A protein surface crowded with both acidic and basic side chains poses a chemical problem. A binder that covers it strips water from those charges and must offer something in return, while also fitting the nonpolar side chains and backbone among them. Here the surface is formed by helices, loops and strands of an anti-sigma factor antagonist from Calditrichota, and the binder is a 115-residue nanobody.

Target sequence: MREKTVHFVENQKGDVTILSVKGNLAHKEDMDKLNSYVMSVVEKNGPKIILDLKNVSMISSLGIGGIIRAMRLVREKKGDVKLTSVNASVRKVFDITKLNEIIEIHNSSESALEAFALNGPTGG

Starting nanobody: QVQLVESGGGLVQAGGSLRLSCAASGFTSIPPKMAWYRQAPGKEREWVAAIYVAFGETKYADSVKGRFTISRDNAKNTVYLQMNSLKPEDTAVYYCYVASYGHYWGQGTQVTVSA

This is the structural model for those sequences.
Amino acid sequence: MREKTVHFVENQKGDVTILSVKGNLAHKEDMDKLNSYVMSVVEKNGPKIILDLKNVSMISSLGIGGIIRAMRLVREKKGDVKLTSVNASVRKVFDITKLNEIIEIHNSSESALEAFALNGPTGG
Amino acid sequence: QVQLVESGGGLVQAGGSLRLSCAASGFTSIPPKMAWYRQAPGKEREWVAAIYVAFGETKYADSVKGRFTISRDNAKNTVYLQMNSLKPEDTAVYYCYVASYGHYWGQGTQVTVSA
């Protein structure tokens, strides 16, 4: 029996899609679901994505790779991915792997929304 | 505490060059994005250029492409904006921006380009 599967709750704010991640980002299937969902959102709603990690307690090395892949795909579509609401244990993983030097991380979805509202390369 | 300090602004004749610097301190890691914005009197702040740590990627507003170059020195946490072939339309206060667990802006440096 599979322990659990990651899923997403979508909330649209203007041209920005907030994806609340429900579950952990630990296994290849989780990353495949993440990337597929992100690409469907980009095609449907546009390429400005916030990943809200409030309910994510663990991210594996595969999870880091999946987030980077999602970021690259979205940037190829002239958008960006921003992360929010990262707990202390996940933040340590980001610091060690240096994901925090590659992707913008914000303390809240409001802060990430403000960053997207700035006039820039992604409409940011 | 995080601090951004711009320098290098001034008065220059059209066709001239200036190099702006933005020294960043108080960050615990290299910020993923550093950018320059500018604001002319009576106008909204507009994005000018950005540099990303990922893959060394740089982006420019159409109005400055080919004339401005953004670069960074990661060891000094400093971003630069080399501005060549300056036009009076480039007159503005130039602001440094960093996103790293928040929004950080410098105080700005005035660039004035005379005809």
């Amino acid at each position: 029996m599979r322990e659990k599967t990651v899923h997403f709750v979508e909330n649209q704010k203007g041209d920005v899609t907030i994806l609340s991640v429900k579950g952990n980002l630990a296994h290849k299937e989780d990353m495949d679901k993440l990337n597929s969902y992100v690409m469907s959102v980009v095609e449907k709603n546009g390429p400005k994505i916030i990943l809200d990690l409030k309910n994510v307690s663990m991210i594996s090395s595969l999870g880091i790779g999946g987030i980077i892949r999602a970021m690259r795909l979205v940037r190829e579509k002239k958008g960006d991915v921003k992360l929010t609401s990262v707990n202390a244990s996940v933040r340590k993983v980001f610091d060690i792997t240096k994901l925090n030097e590659i992707i913008e991380i914000h303390n809240s979805s409001e802060s990430a929304l403000e960053a997207f509202a700035l006039n820039g390369p992604t409409g940011g | 505490q995080v601090q951004l300090v711009e320098s290098g602004g001034g008065l220059v004749q059209a066709g001239g060059s200036l190099r702006l610097s933005c020294a960043a301190s108080g960050f615990t890691s290299i910020p993923p994005k550093m950018a320059w914005y500018r604001q002319a009197p009576g106008k909204e702040r507009e994005w000018v250029a950005a540099i990303y740590v990922a893959f060394g990627e740089t982006k420019y507003a159409d109005s400055v492409k080919g004339r401005f170059t953004i670069s960074r020195d990661n060891a000094k946490n400093t971003v630069y904006l080399q501005m060549n072939s300056l036009k009076p339309e480039d007159t503005a206060v130039y602001y440094c921006y960093v996103a790293s667990y928040g929004h950080y802006w410098g105080q700005g440096t005035q660039v004035t380009v005379s005809a």

All structures and outcomes here are computed, with binding judged from modelled interfaces and never measured. Numbering runs sequentially along each chain, without an antibody scheme, and CDR1 to CDR3 are the nanobody's binding loops. Every replacement is in the binder. Each mutant is built on, and compared with, the best design so far, called the incumbent.

## Mutant 1: Y97→L

What happens when leucine replaces this CDR3 tyrosine?

Prediction: Binding is essentially unchanged, and the starting design stays. Y97 rests against target L118, which the shorter leucine only grazes. Binder H103 also trades its hydrogen bonds to target S111 for one to E104. Close packing at 97 seems dispensable.

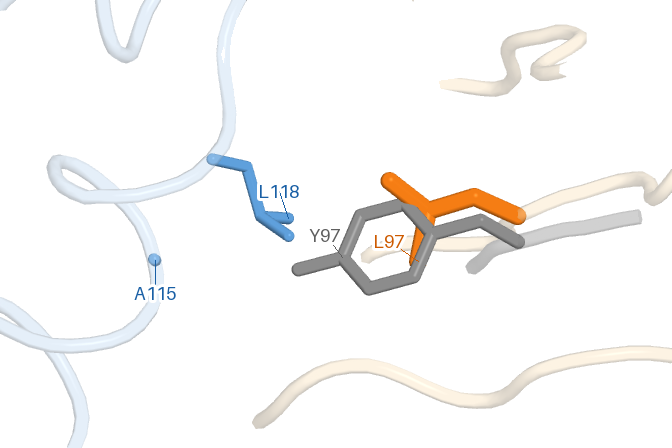
Y97→L beside target A115 and L118, with the old side chain gray, the new one orange and target residues blue. In every panel, a dashed line is a polar contact in that particular model; a bond that most other predictions lack is treated as absent in the text.

## Mutant 2: Y52→R and A54→R

How do two arginines fare in CDR2?

Prediction: This mutant is a better predicted binder and becomes the incumbent. Like the tyrosine, R52 lies against target R75, but it also forms a salt bridge with D80, which may offset the nearby like charge. R54 keeps alanine's contact with target I102. The new ion pair is a plausible cause, though the replacements cannot be credited separately.

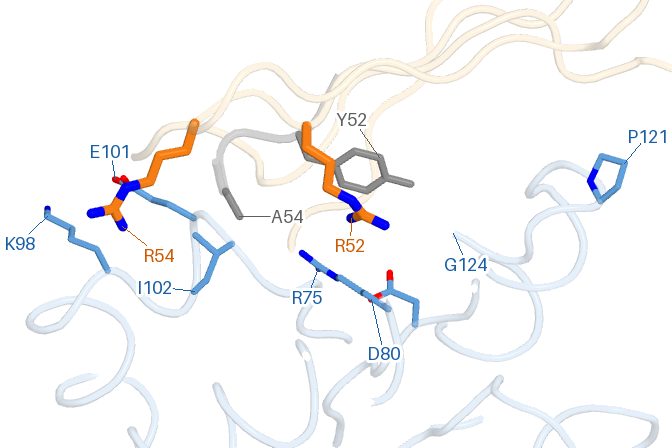
Y52→R and A54→R with target R75, D80, E101 and I102.

## Mutant 3: K33→N and R54→D

What if a CDR1 lysine becomes neutral and a CDR2 arginine becomes acidic?

Prediction: The modelled interface deteriorates sharply, leaving no reliable pose, and the incumbent stays. K33 had paired with target E104 and hydrogen-bonded to N119 and the G124 backbone, while R54 had touched I102. The new contacts cannot be read, but a loss of positive charge plausibly suits this acidic stretch badly.

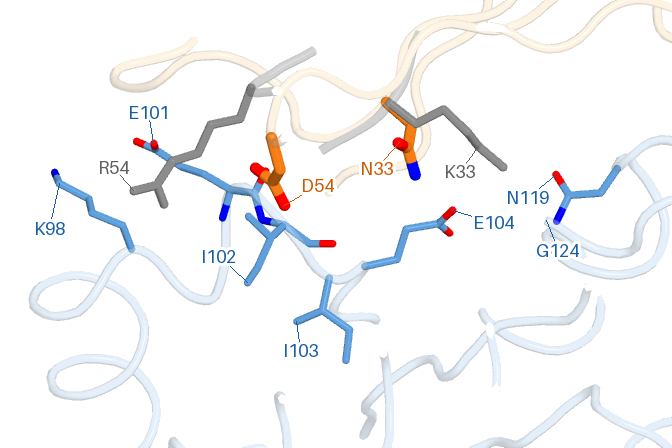
K33→N and R54→D laid onto the earlier pose, near target E101, I102, E104 and N119.

## Mutant 4: S29→G and F55→L

What comes of smaller residues in CDR1 and CDR2?

Prediction: The pair is predicted to strengthen binding, and both are carried forward. G29 gives up serine's hydrogen bond to target N100, while L55 takes over phenylalanine's contact with I102. The backbones of binder T28 and I30 now hydrogen-bond to target N100 and E101, respectively, and binder R54 pairs with E101. Glycine's flexibility may let CDR1 settle, although leucine could also contribute.

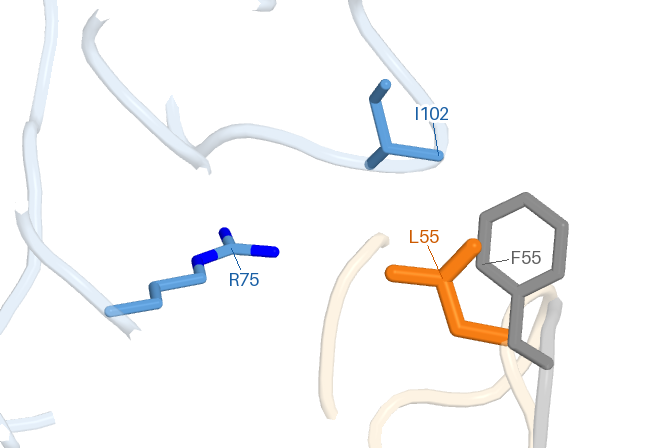
F55→L beside target R75 and I102.

## Mutant 5: P32→Y and R52→E

How does the site take an aromatic ring in CDR1 and a charge reversal in CDR2?

Prediction: This is a far poorer predicted binder, and it is set aside. Y32 covers target E101 through E104, as proline does, and adds a hydrogen bond to R75. However, the backbone bonds from binder T28 and I30 vanish, and E52 holds no lasting contact. Repulsion from target D80, a reshaped CDR1, or both may be responsible.

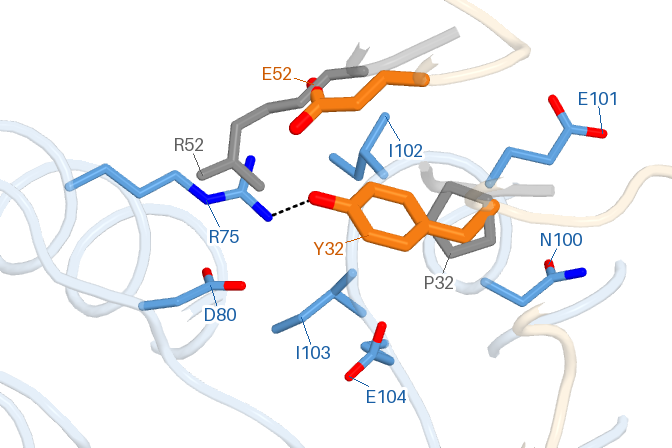
P32→Y and R52→E with target R75, D80 and N100 through E104.

## Mutant 6: R52→W and Y97→M

What happens with tryptophan in CDR2 and methionine in CDR3?

Prediction: The modelled interface deteriorates, so the incumbent stands. W52 leaves target R75 and D80 for the terminal G124, and M97 lets go of target L118. Binder Y101 also loses its backbone pairing with target I105, which shifts to binder G102. The effects may therefore extend beyond the replaced side chains.

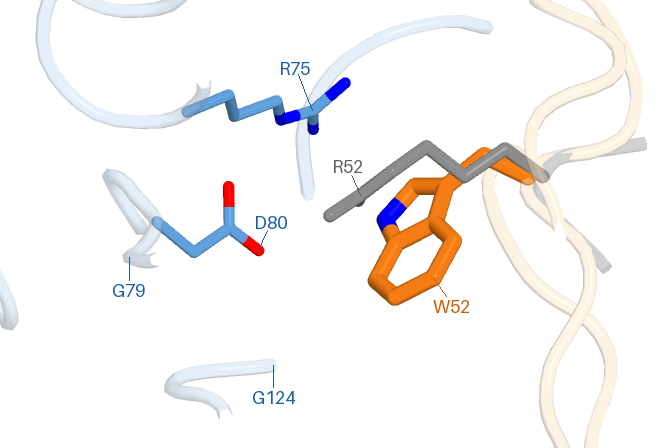
R52→W with target R75, G79, D80 and G124.

## Mutant 7: P31→S

What does serine do in place of this CDR1 proline?

Prediction: It is predicted to weaken binding and is not kept. Both residues merely brush target E101, so contacts do not explain the result. Proline restricts backbone rotation and may hold the loop in a useful shape.

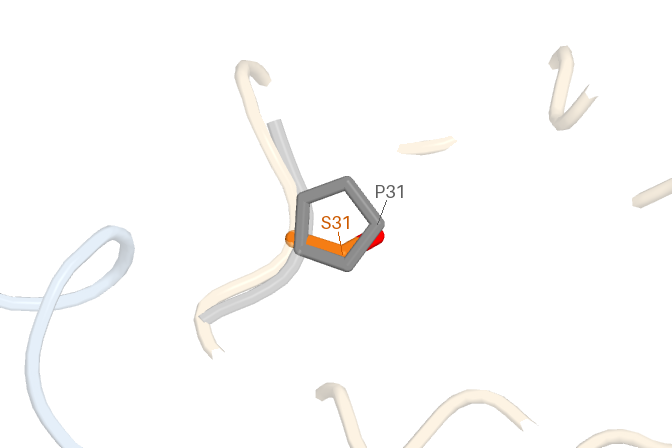
P31→S, with no target residue close enough to be drawn.

## Mutant 8: S100→Q

What follows from lengthening a polar side chain in CDR3?

Prediction: The modelled interface improves, making this the incumbent. Serine hardly reaches target I105. Glutamine lies along target E104 and I105 and hydrogen-bonds to the backbone of target N100, I103 and I105. Its reach and its amide, which can both donate and accept hydrogen bonds, appear well matched to this loop. As the only replacement, it earns the credit.

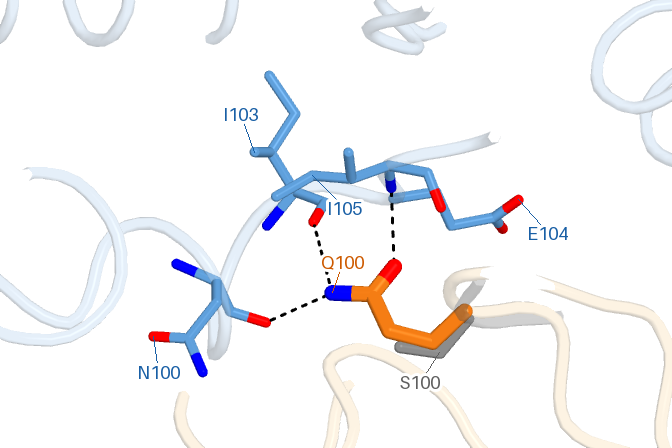
S100→Q with target N100, I103, E104 and I105.

## Mutant 9: G29→R and P32→W

How does CDR1 respond to two large side chains?

Prediction: Binding is predicted to weaken greatly, and neither is kept. Where glycine skims target E101, R29 touches D95 but approaches the like-charged K98. W32 hydrogen-bonds to the target backbone at N100 and I103, yet loses proline's contact with I102. The backbone bonds from binder T28 and I30 disappear, suggesting that the bulk displaces the loop.

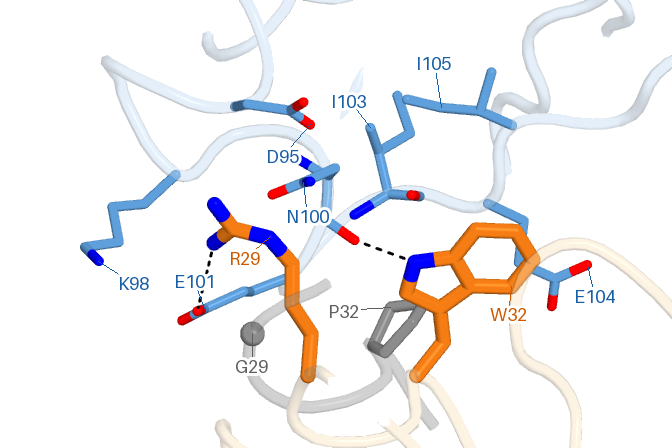
G29→R and P32→W with target D95, K98, N100, E101 and I103 through I105.

## Mutant 10: R52→Y and H103→N

What if tyrosine returns to CDR2 while asparagine enters CDR3?

Prediction: The result is a poorer predicted binder, which is dropped. Y52 still leans on target R75 but cannot form the salt bridge to D80. N103 keeps histidine's hydrogen bonds to target S111 and adds one to E114, but loses the ring's packing against S111, E114 and A115. Either loss could matter.

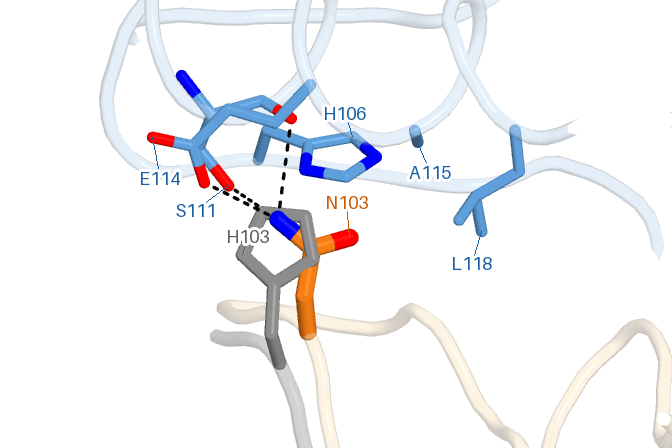
H103→N with target H106, S111, E114, A115 and L118.

## Mutant 11: R54→F

What is the effect of exchanging this CDR2 charge for a nonpolar ring?

Prediction: Binding holds roughly level, and arginine stays. R54 lies against target K98, E101 and I102, forming a salt bridge with E101. F54 keeps I102 and turns to M71 and R72, while binder L55 loses its own contact with I102. Nonpolar packing can apparently stand in for the ion pair.

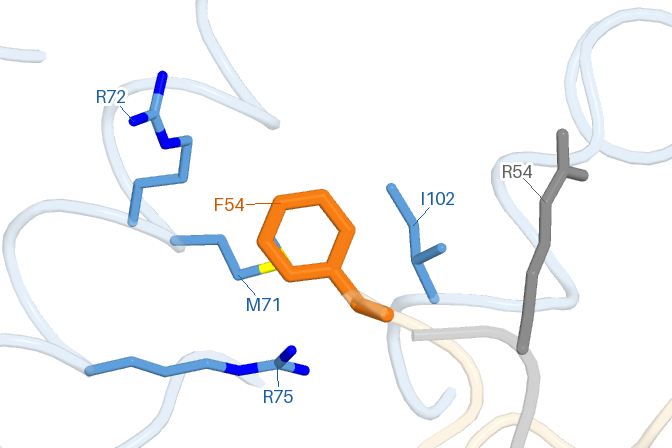
R54→F near target M71, R72, R75 and I102, with the old binder laid onto the new pose.

## Mutant 12: K33→R and L55→V

How do two conservative replacements in CDR1 and CDR2 fare?

Prediction: The modelled interface is about as good as before, so the incumbent remains. R33 hydrogen-bonds to target N119, giving up both lysine's salt bridge with E104 and its closeness to the like-charged K82. The shorter V55 slips off target I102. Neither lost contact appears essential.

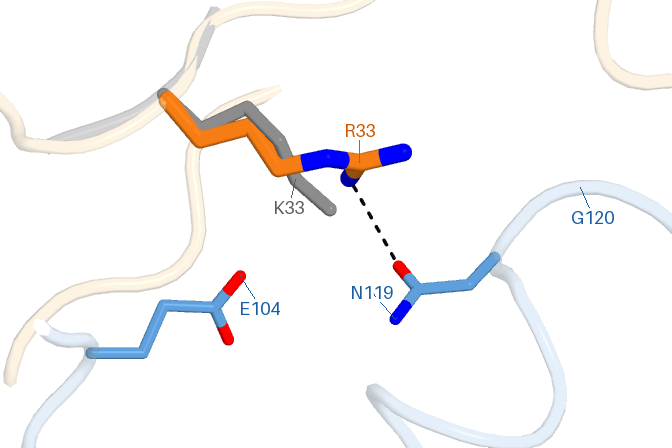
K33→R with target E104, N119 and G120.

## Mutant 13: I30→F and R52→G

What happens when a CDR1 side chain grows and a CDR2 side chain is removed?

Prediction: These replacements are predicted to weaken binding and are discarded. F30 preserves isoleucine's packing and backbone bond with target E101. G52 abandons target R75 and D80, making it the likelier cause, although binder T28 also loses touch with target D95.

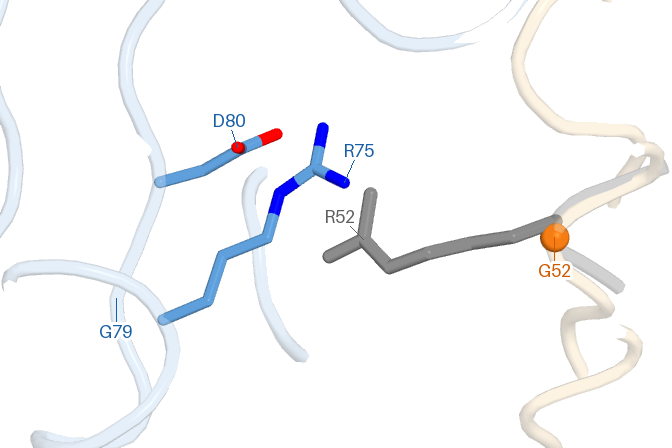
R52→G with target R75, G79 and D80.

## Mutant 14: K33→Y and R52→I

What comes of making both basic positions uncharged?

Prediction: The modelled interface deteriorates severely, and the incumbent holds. Y33 only grazes target E104, and I52 finds no stable partner, so the salt bridges to E104 and D80 go together. Binder Q100 also loses its bonds to the backbone of target N100 and I103. These losses may compound one another.

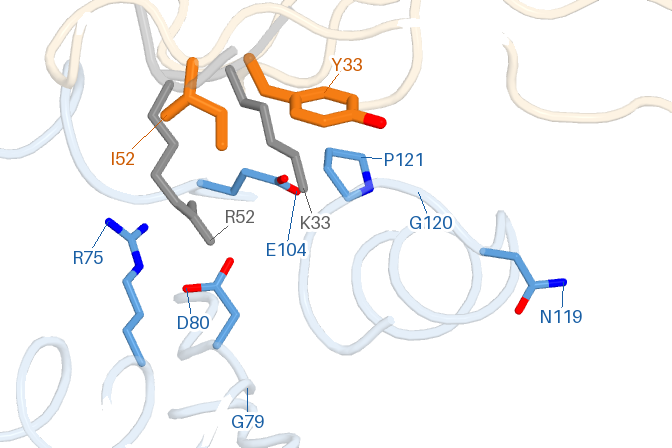
K33→Y and R52→I with target R75, D80, E104 and N119.

## Mutant 15: R52→K and Y97→W

What if CDR2 keeps its charge through lysine while a CDR3 ring is enlarged?

Prediction: This mutant is a much poorer predicted binder and goes no further. K52 remains beside the like-charged target R75 without bridging to D80, perhaps leaving repulsion uncompensated. W97 touches target L118 as tyrosine does, but its bulk may also cost something. Binder K33 loses its salt bridge to target E104 as well.

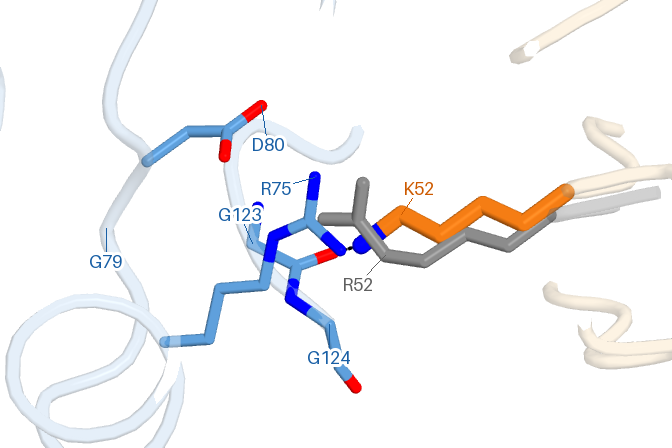
R52→K with target R75, D80, G123 and G124.

## Mutant 16: P31→G and Y101→N

How does the binder respond to glycine in CDR1 and asparagine in CDR3?

Prediction: A large weakening of binding is expected, so the incumbent continues. N101 keeps the backbone pairing with target I105 but loses tyrosine's hydrogen bond to R91 and its packing on R91 and I105. G31, like proline, scarcely meets the target, yet the backbone bonds from binder T28 and I30 disappear. A looser CDR1 and the missing ring may both contribute.

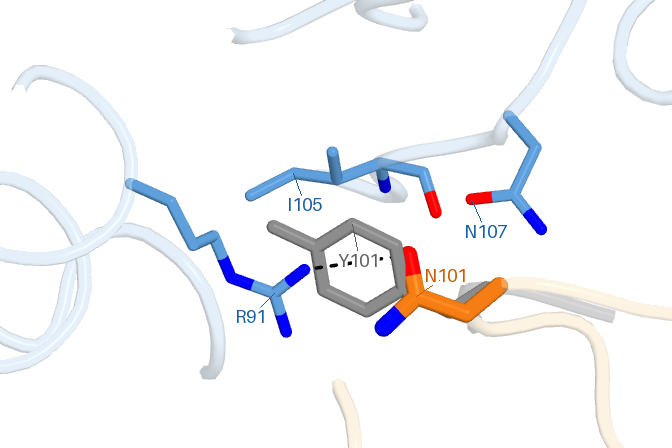
Y101→N with target R91, I105 and N107.

## Mutant 17: R52→L and Y97→H

What happens with leucine in CDR2 and a smaller ring in CDR3?

Prediction: There is no clear change in binding, and the incumbent is retained. L52 just brushes target R75 and has no salt bridge to D80, while H97 preserves the contact with target L118. Binder K33 gains hydrogen bonds to target N119 and the G124 backbone, which may compensate. The D80 bridge is thus not indispensable.

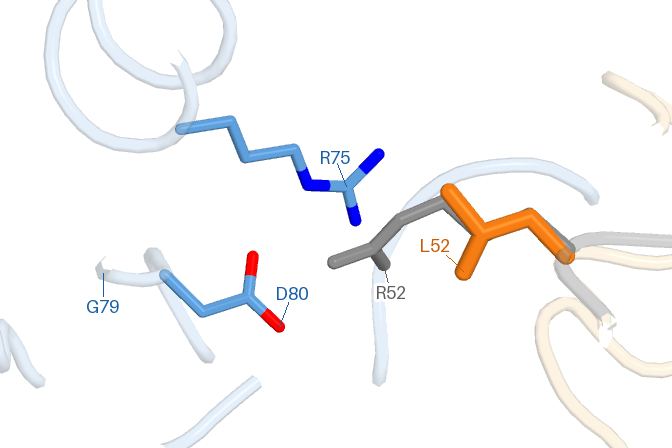
R52→L with target R75, G79 and D80.

## Mutant 18: L55→F and Q100→S

What if these CDR2 and CDR3 positions revert to their starting residues?

Prediction: The modelled interface deteriorates markedly, and both reversions are rejected. F55 touches target I102 as leucine does, but S100 loses glutamine's bonds to the target backbone and only grazes I105. Given mutant 8, losing glutamine probably explains at least part of the drop.

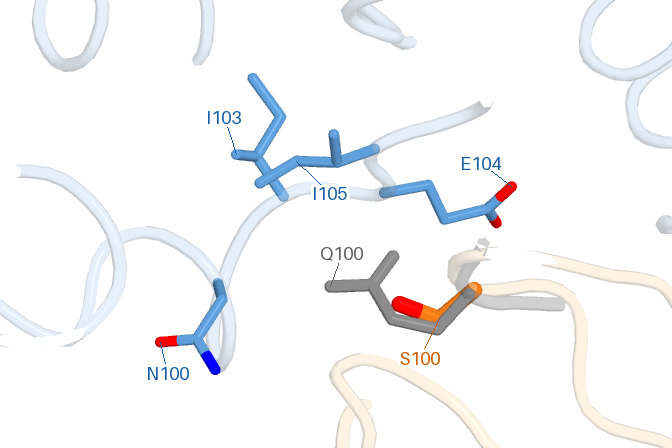
Q100→S with target N100, I103, E104 and I105.

## What this target wants

The best design is mutant 8, carrying S29→G, Y52→R, A54→R, F55→L and S100→Q. It is a far better predicted binder than the start, with a confidently modelled interface.

Final nanobody: QVQLVESGGGLVQAGGSLRLSCAASGFTGIPPKMAWYRQAPGKEREWVAAIRVRLGETKYADSVKGRFTISRDNAKNTVYLQMNSLKPEDTAVYYCYVAQYGHYWGQGTQVTVSA

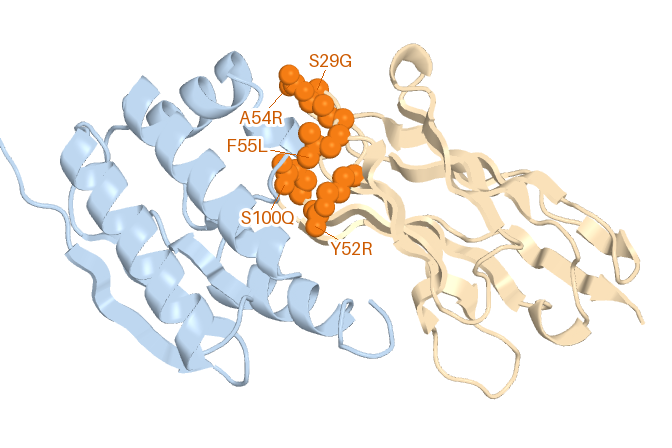
The final complex, with the target pale blue, the binder pale orange and side chains that differ from the start as orange spheres.

The predictions favor a binder that grips the target stretch from N100 to I105, backbone included. The clearest support is for a long, neutral amide at binder 100. Next to it, binder Y101 pairs with the target I105 backbone and lays its ring against R91. Binder H103 meets the target helix at S111, E114 and A115. Both rings seem worth keeping, though neither is tested alone.

In CDR1, the models favor glycine at 29 and prolines at 31 and 32, an arrangement in which the backbones of T28 and I30 bond to target N100 and E101. A basic residue suits binder 33. Arginine at binder 52, pairing with target D80, is the best-supported choice there, although leucine is tolerated alongside H97. Binder 54 accepts arginine or phenylalanine against target I102, 55 accepts a modest aliphatic side chain, and 97, beside target L118, tolerates tyrosine, leucine or histidine.

The predictions argue against loosening the CDR1 prolines, crowding positions 29 and 32, placing acids at 52 or 54, assuming lysine can substitute for arginine at 52, and shortening Q100. Most of these cautions come from paired replacements, so the blame for each is less certain.